Student: A proline juts from a loop beside a leucine-rich helix at this site on a bacterial UPF0033 domain-containing protein. The binder is a nanobody, numbered sequentially along its chain.

The target: MAEIVDARGLSCPEPVLLTLETIKKLGKGEIEILVDTDTSRENVSRAAQSMGWQIVEVQQEEAWYRVKISKD

The starting nanobody: QVQLVESGGGMVQPGGSLRLSCAASGFTFSISLMSWVRRAPGKGPEWVSYIDEDGDFIIYADSVKGRFTISRDNAKNTLYLQMNSLKPEDTALYYCARHRIIGGKIETYWGQGTQVTVSS

Structure prediction before any mutation:
Amino acid sequence: MAEIVDARGLSCPEPVLLTLETIKKLGKGEIEILVDTDTSRENVSRAAQSMGWQIVEVQQEEAWYRVKISKD
Amino acid sequence: QVQLVESGGGMVQPGGSLRLSCAASGFTFSISLMSWVRRAPGKGPEWVSYIDEDGDFIIYADSVKGRFTISRDNAKNTLYLQMNSLKPEDTALYYCARHRIIGGKIETYWGQGTQVTVSS
Repeated sequence: MAEIVDARGLSCPEPVLLTLETIKKLGKGEIEILVDTDTSRENVSRAAQSMGWQIVEVQQEEAWYRVKISKD
Repeated sequence: QVQLVESGGGMVQPGGSLRLSCAASGFTFSISLMSWVRRAPGKGPEWVSYIDEDGDFIIYADSVKGRFTISRDNAKNTLYLQMNSLKPEDTALYYCARHRIIGGKIETYWGQGTQVTVSS
């Protein structure tokens, strides 16, 4: 099942750091990252792609974004 | 007291190079997670690069990959960013950041930043 990284309330670059630490721990799989700014959404997506992970889905909730990433 | 002091910024022409340093004190540098973050005028902060404790796990934002190199010298408590092939869009205030992650919670400590200006 997908691992969840809740980075809401965090400021750049903290959402990226938590995402990278989770990517490092898992190596592959599915991760959902929760962020509440466009800046964090962009930086998290950029970091995931730099690690060879794919952006599967970006859902905008009312006050935050859900970014789903995966790597086989 | 945690202190991070960036240096090495300046004005360069496009295509030029700069080497940024971040002198660290007040914490155990060799077990700390480190990153570079930049803020261009009128824009939000942009993550640039990350390096783990040993330098074995290094990641760059796509916009700087191949041009920038992050490194650390744990014996000198210093973080570096070598910036080559600089572009006007690299103009920003560059910050050194130290991170701790304990039990899934993250703490970040910032330096004052060093200005990099790339223009003709």

Tutor: Every structure and outcome we discuss is computed, not measured in an experiment.

Student: Does changing the binder's isoleucine 59 to threonine hurt binding?

Tutor: No, it is predicted to help. Both side chains at this CDR2 position rest against target Leu20 and Met51. Nearby, binder Trp47 gains contact with target Leu20, and binder Tyr50 with target Glu21, so the smaller residue may let its neighbours settle closer. This becomes the working design.

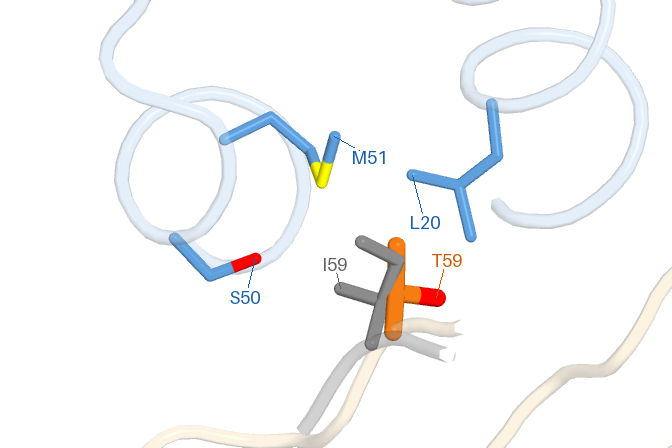
Isoleucine 59 to threonine, with the old side chain gray, the new one orange, and target Leu20, Ser50 and Met51 blue. These views use one predicted model apiece and draw its polar contacts as dashes; a bond that most other predictions lack is treated as absent in the text.

Student: What is your best estimate for tyrosine 50 to lysine: stronger, weaker or unchanged binding?

Tutor: Far weaker, by this estimate. The CDR2 tyrosine lies against target Leu17, Leu20 and Glu21 and hydrogen-bonds to that glutamate. Lysine yields no reliable bound arrangement, perhaps because a flexible, charged chain covers the leucines poorly. Tyrosine stays.

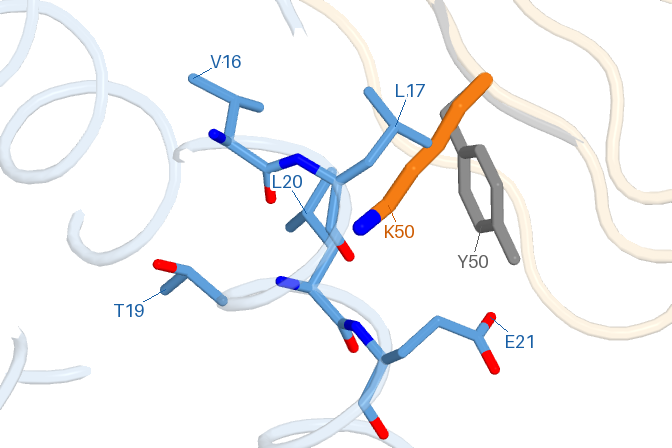
Tyrosine 50 to lysine, overlaid on the earlier design's pose near target Leu17, Leu20 and Glu21.

Student: How does phenylalanine 57 to glutamine affect the bound state?

Tutor: The modelled bound state is destabilised, so phenylalanine stays. Its ring, in CDR2, spans target Leu20, Lys24 and Met51, whereas glutamine reaches only Lys24. Binder Tyr50 also loses its hydrogen bond. Uncovering the hydrophobic patch probably costs more than new framework contacts repay.

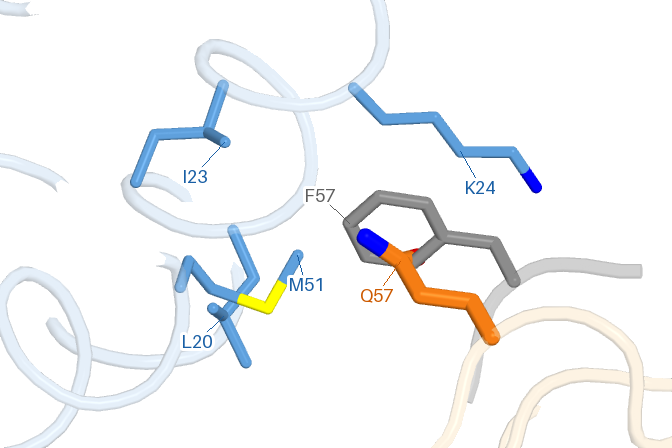
Phenylalanine 57 to glutamine, beside target Leu20, Lys24 and Met51.

Student: Does glutamate 107 to arginine raise, lower or preserve binding?

Tutor: It preserves predicted binding. Either residue at this CDR3 position only grazes target Glu14, which may be why reversing the charge matters so little. The working design keeps glutamate.

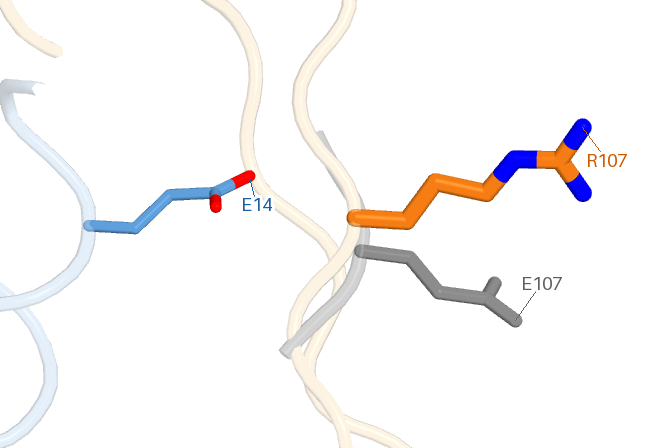
Glutamate 107 to arginine, near target Glu14.

Student: If the tyrosine 50 to leucine variant were built, would it beat the working design?

Tutor: Probably not; it is expected to fall short. Leucine still touches target Leu17 but misses Leu20 and Glu21, and the salt bridge from binder Asp52 to target Lys24 disappears. Hydrophobicity without tyrosine's reach and polar tip seems insufficient, and the replacement is dropped.

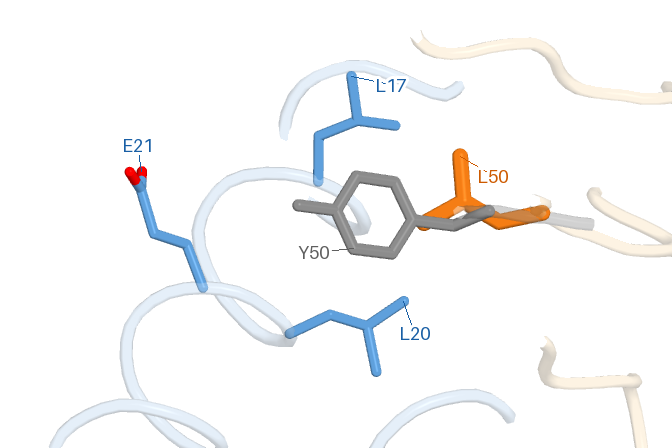
Tyrosine 50 to leucine, facing target Leu17, Leu20 and Glu21.

Student: Does aspartate 52 to isoleucine hurt binding?

Tutor: No, predicted binding is essentially unchanged. This CDR2 position and its neighbour Glu53 both lose salt bridges to target Lys24, which isoleucine scarcely reaches. Such bridges compete with water and may be worth little, or new backbone hydrogen bonds to target Asn43 and Ser50 may compensate. Aspartate remains.

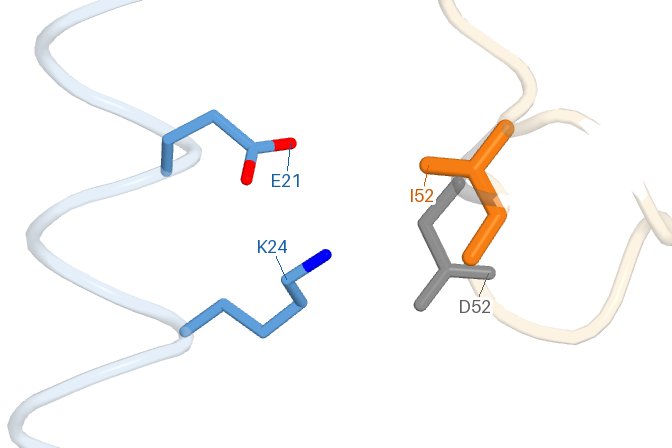
Aspartate 52 to isoleucine, near target Glu21 and Lys24.

Student: Would you estimate that serine 35 to leucine strengthens, weakens or preserves binding?

Tutor: Strengthens, by this estimate. The CDR1 serine hardly meets target Pro13, while leucine presses against both Pro13 and Leu17, plausibly filling a nonpolar gap. The framework adjusts too: binder Val37 and Trp47 leave target Pro13, Val37 meets target Cys12, and binder Pro45 gains a backbone hydrogen bond to target Asn43. Leucine joins the working design.

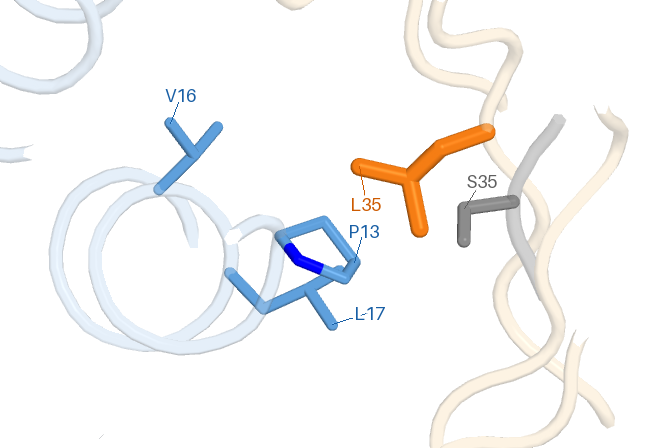
Serine 35 to leucine, beside target Pro13, Val16 and Leu17.

Student: How would you characterise the impact of leucine 33 to isoleucine?

Tutor: The computed bound state is about as stable as before. This CDR1 leucine touches target Glu21, while isoleucine, branching nearer the backbone, only skims Glu21 and Leu17. That contact appears dispensable, though leucine stays.

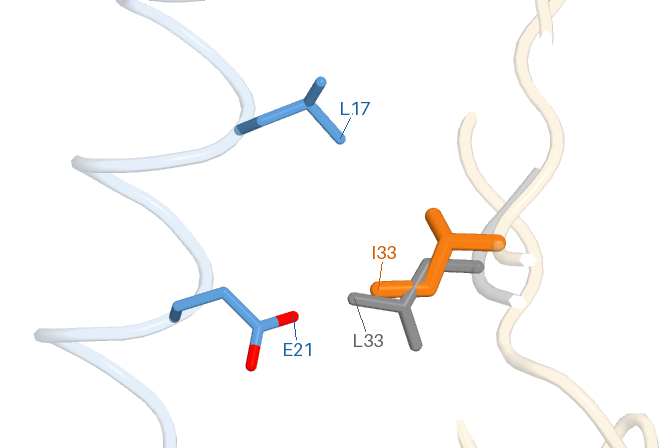
Leucine 33 to isoleucine, near target Leu17 and Glu21.

Student: Tell me whether isoleucine 101 to leucine raises, lowers or preserves binding.

Tutor: It preserves it, in the prediction. The CDR3 isoleucine only brushes target Leu18, and leucine makes no lasting contact, so there seems little to lose. This step leaves the working design as it is.

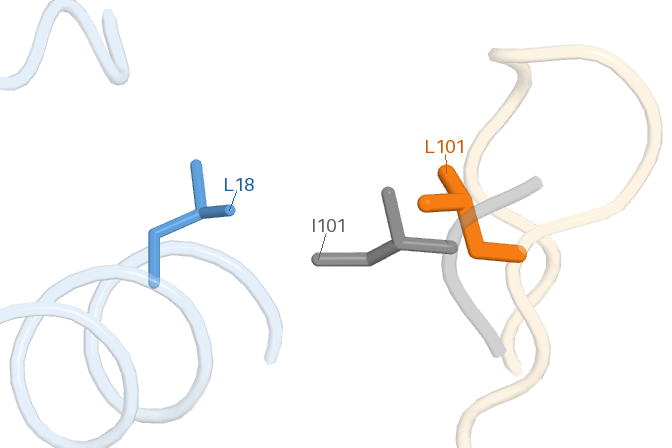
Isoleucine 101 to leucine, near target Leu18.

Student: Would a tyrosine 50 to phenylalanine variant outdo the working design?

Tutor: Probably not; its predicted binding is weaker. The ring still covers target Leu17 and Leu20, but without the hydroxyl it cannot hydrogen-bond to Glu21. Since that group is the only chemical difference, this step suggests the bond itself matters. Tyrosine is retained.

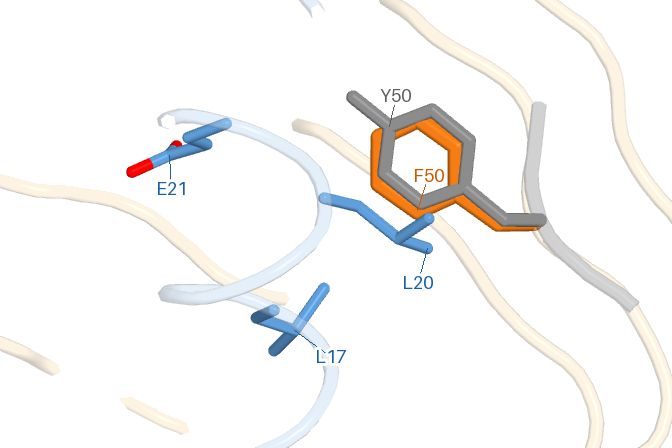
Tyrosine 50 to phenylalanine, facing target Leu17, Leu20 and Glu21.

Student: Does leucine 35 to arginine hurt binding?

Tutor: Yes, predicted binding suffers badly. Leucine sits against target Pro13 and Leu17, whereas the arginine variant has no dependable placement on the target. A long, charged side chain probably cannot be accommodated in that nonpolar space. Leucine stays.

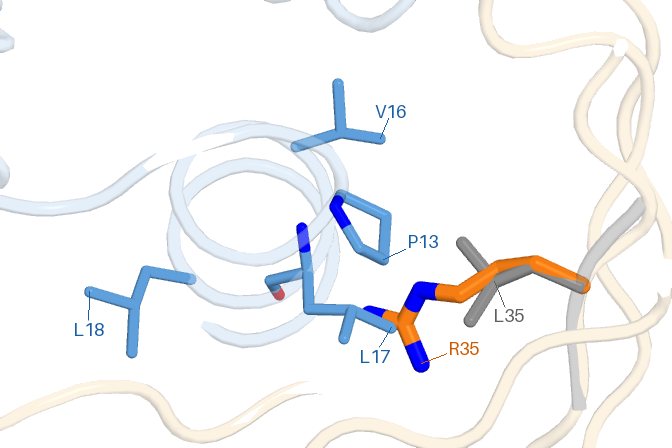
Leucine 35 to arginine, overlaid on the earlier design's pose near target Pro13, Val16, Leu17 and Leu18.

Student: What is your estimate for histidine 99 to serine?

Tutor: It strengthens binding, by this estimate, and is carried forward. The CDR3 histidine leans on target Leu17, which serine barely reaches. Binder Ile106 picks up contact with that leucine while binder Leu35 loses it. Removing the ring may ease crowding, but the contacts alone do not explain the gain.

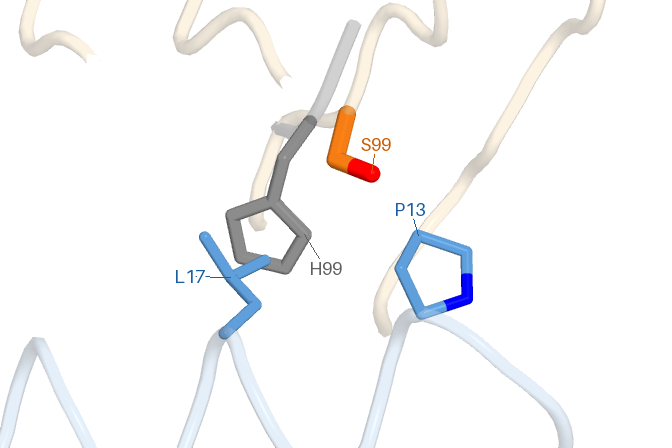
Histidine 99 to serine, beside target Pro13 and Leu17.

Student: What does threonine 59 to leucine do to the bound state?

Tutor: The modelled bound state is greatly destabilised. In the current working design, threonine touches target Leu20, Ser50 and Met51 and hydrogen-bonds to both the side chain and backbone of Ser50. Leucine touches the same residues but can form neither bond, a likely source of the loss. Threonine stays.

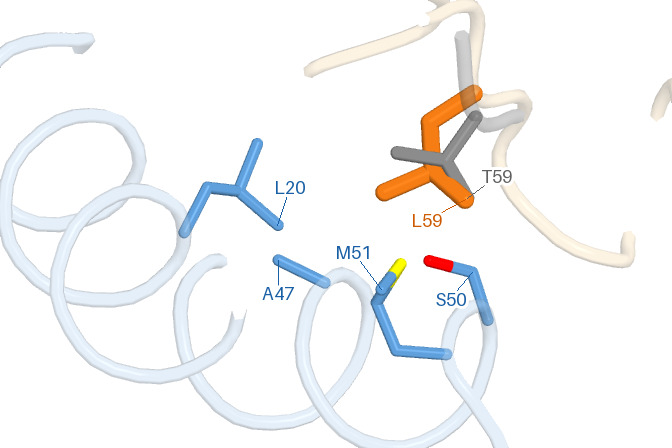
Threonine 59 to leucine, among target Leu20, Ala47, Ser50 and Met51.

Student: Does phenylalanine 57 to methionine raise, lower or preserve binding?

Tutor: It is predicted to preserve it. Methionine keeps the ring's contacts with target Lys24 and Met51 and adds Leu20, although binder Tyr50 slips off target Leu17. Taken with the glutamine result, this suggests the position needs hydrophobic bulk, aromatic or not. Phenylalanine remains.

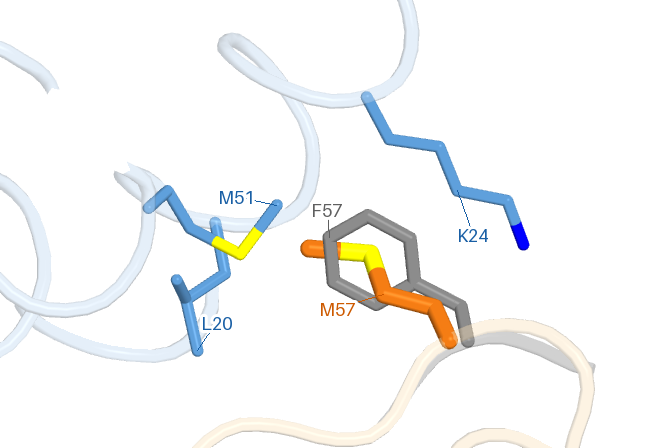
Phenylalanine 57 to methionine, beside target Leu20, Lys24 and Met51.

Student: If built, would the isoleucine 101 to valine variant beat the working design?

Tutor: Probably not; they are expected to be even. Isoleucine now rests on target Leu17, and the shorter valine has no persistent partner. As with leucine here, losing contact seems to cost little. Isoleucine is kept.

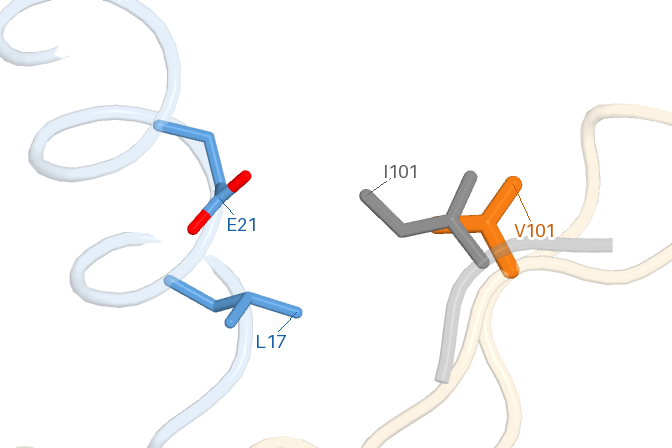
Isoleucine 101 to valine, near target Leu17 and Glu21.

Student: Does returning threonine 59 to isoleucine hurt binding?

Tutor: Yes, the predicted loss is large. Isoleucine holds on to target Met51 alone, giving up Leu20 and the hydrogen bonds to Ser50. It branches like threonine, so the smaller size and hydroxyl are probably what count. Threonine stays.

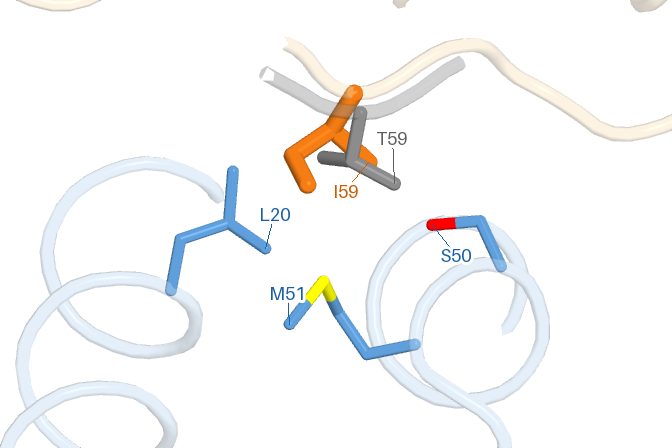
Threonine 59 to isoleucine, beside target Leu20, Ser50 and Met51.

Student: Do you estimate that aspartate 52 to asparagine strengthens, weakens or preserves binding?

Tutor: Preserves it, by this estimate. Asparagine has a similar shape but no charge, so the salt bridge to target Lys24 gives way to a glancing contact. Together with the isoleucine result, that suggests the bridge adds little. Aspartate remains.

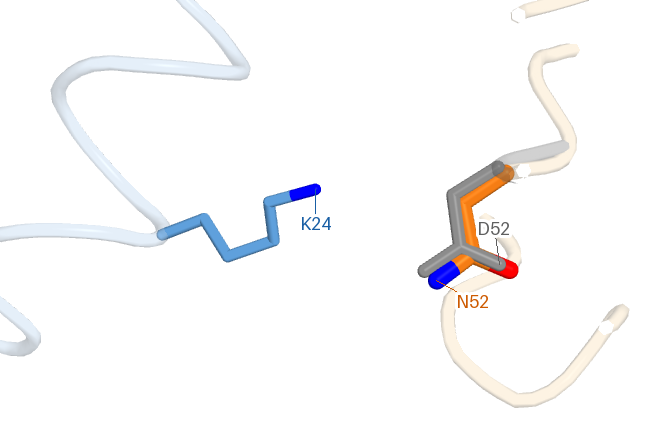
Aspartate 52 to asparagine, near target Lys24.

Student: Which design is best overall?

Tutor: The one combining isoleucine 59 to threonine, serine 35 to leucine and histidine 99 to serine. It is predicted to bind far better than the start, with a confidently modelled interface.

Its sequence: QVQLVESGGGMVQPGGSLRLSCAASGFTFSISLMLWVRRAPGKGPEWVSYIDEDGDFITYADSVKGRFTISRDNAKNTLYLQMNSLKPEDTALYYCARSRIIGGKIETYWGQGTQVTVSS

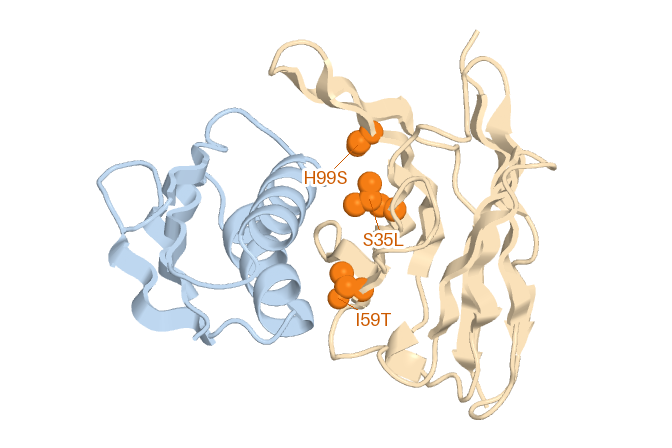
The whole final complex, with the target pale blue, the binder pale orange and the side chains that differ from the start as orange spheres.

Student: So what does this target want from a binder?

Tutor: The predictions favor nonpolar cover combined with well-placed hydroxyls. On the binder, that means tyrosine at 50, covering target Leu17 and Leu20 while bonding to Glu21, and threonine at 59, bonding to target Ser50. They also favor leucine at 35 against target Pro13, phenylalanine or methionine at 57 beside target Met51, and serine over histidine at 99.

The binder's framework residues Val37, Pro45, Trp47 and Trp110 extend the interface around target Cys12, Pro13 and Asn43, while its Ile106 and Thr108 meet target Glu14, though no step tests these. Binder positions 33, 52, 101 and 107 tolerate the replacements tried.

The predictions argue against lysine at 50 or arginine at 35, losing the hydroxyl at 50 or 59, and trading hydrophobic bulk for glutamine at 57.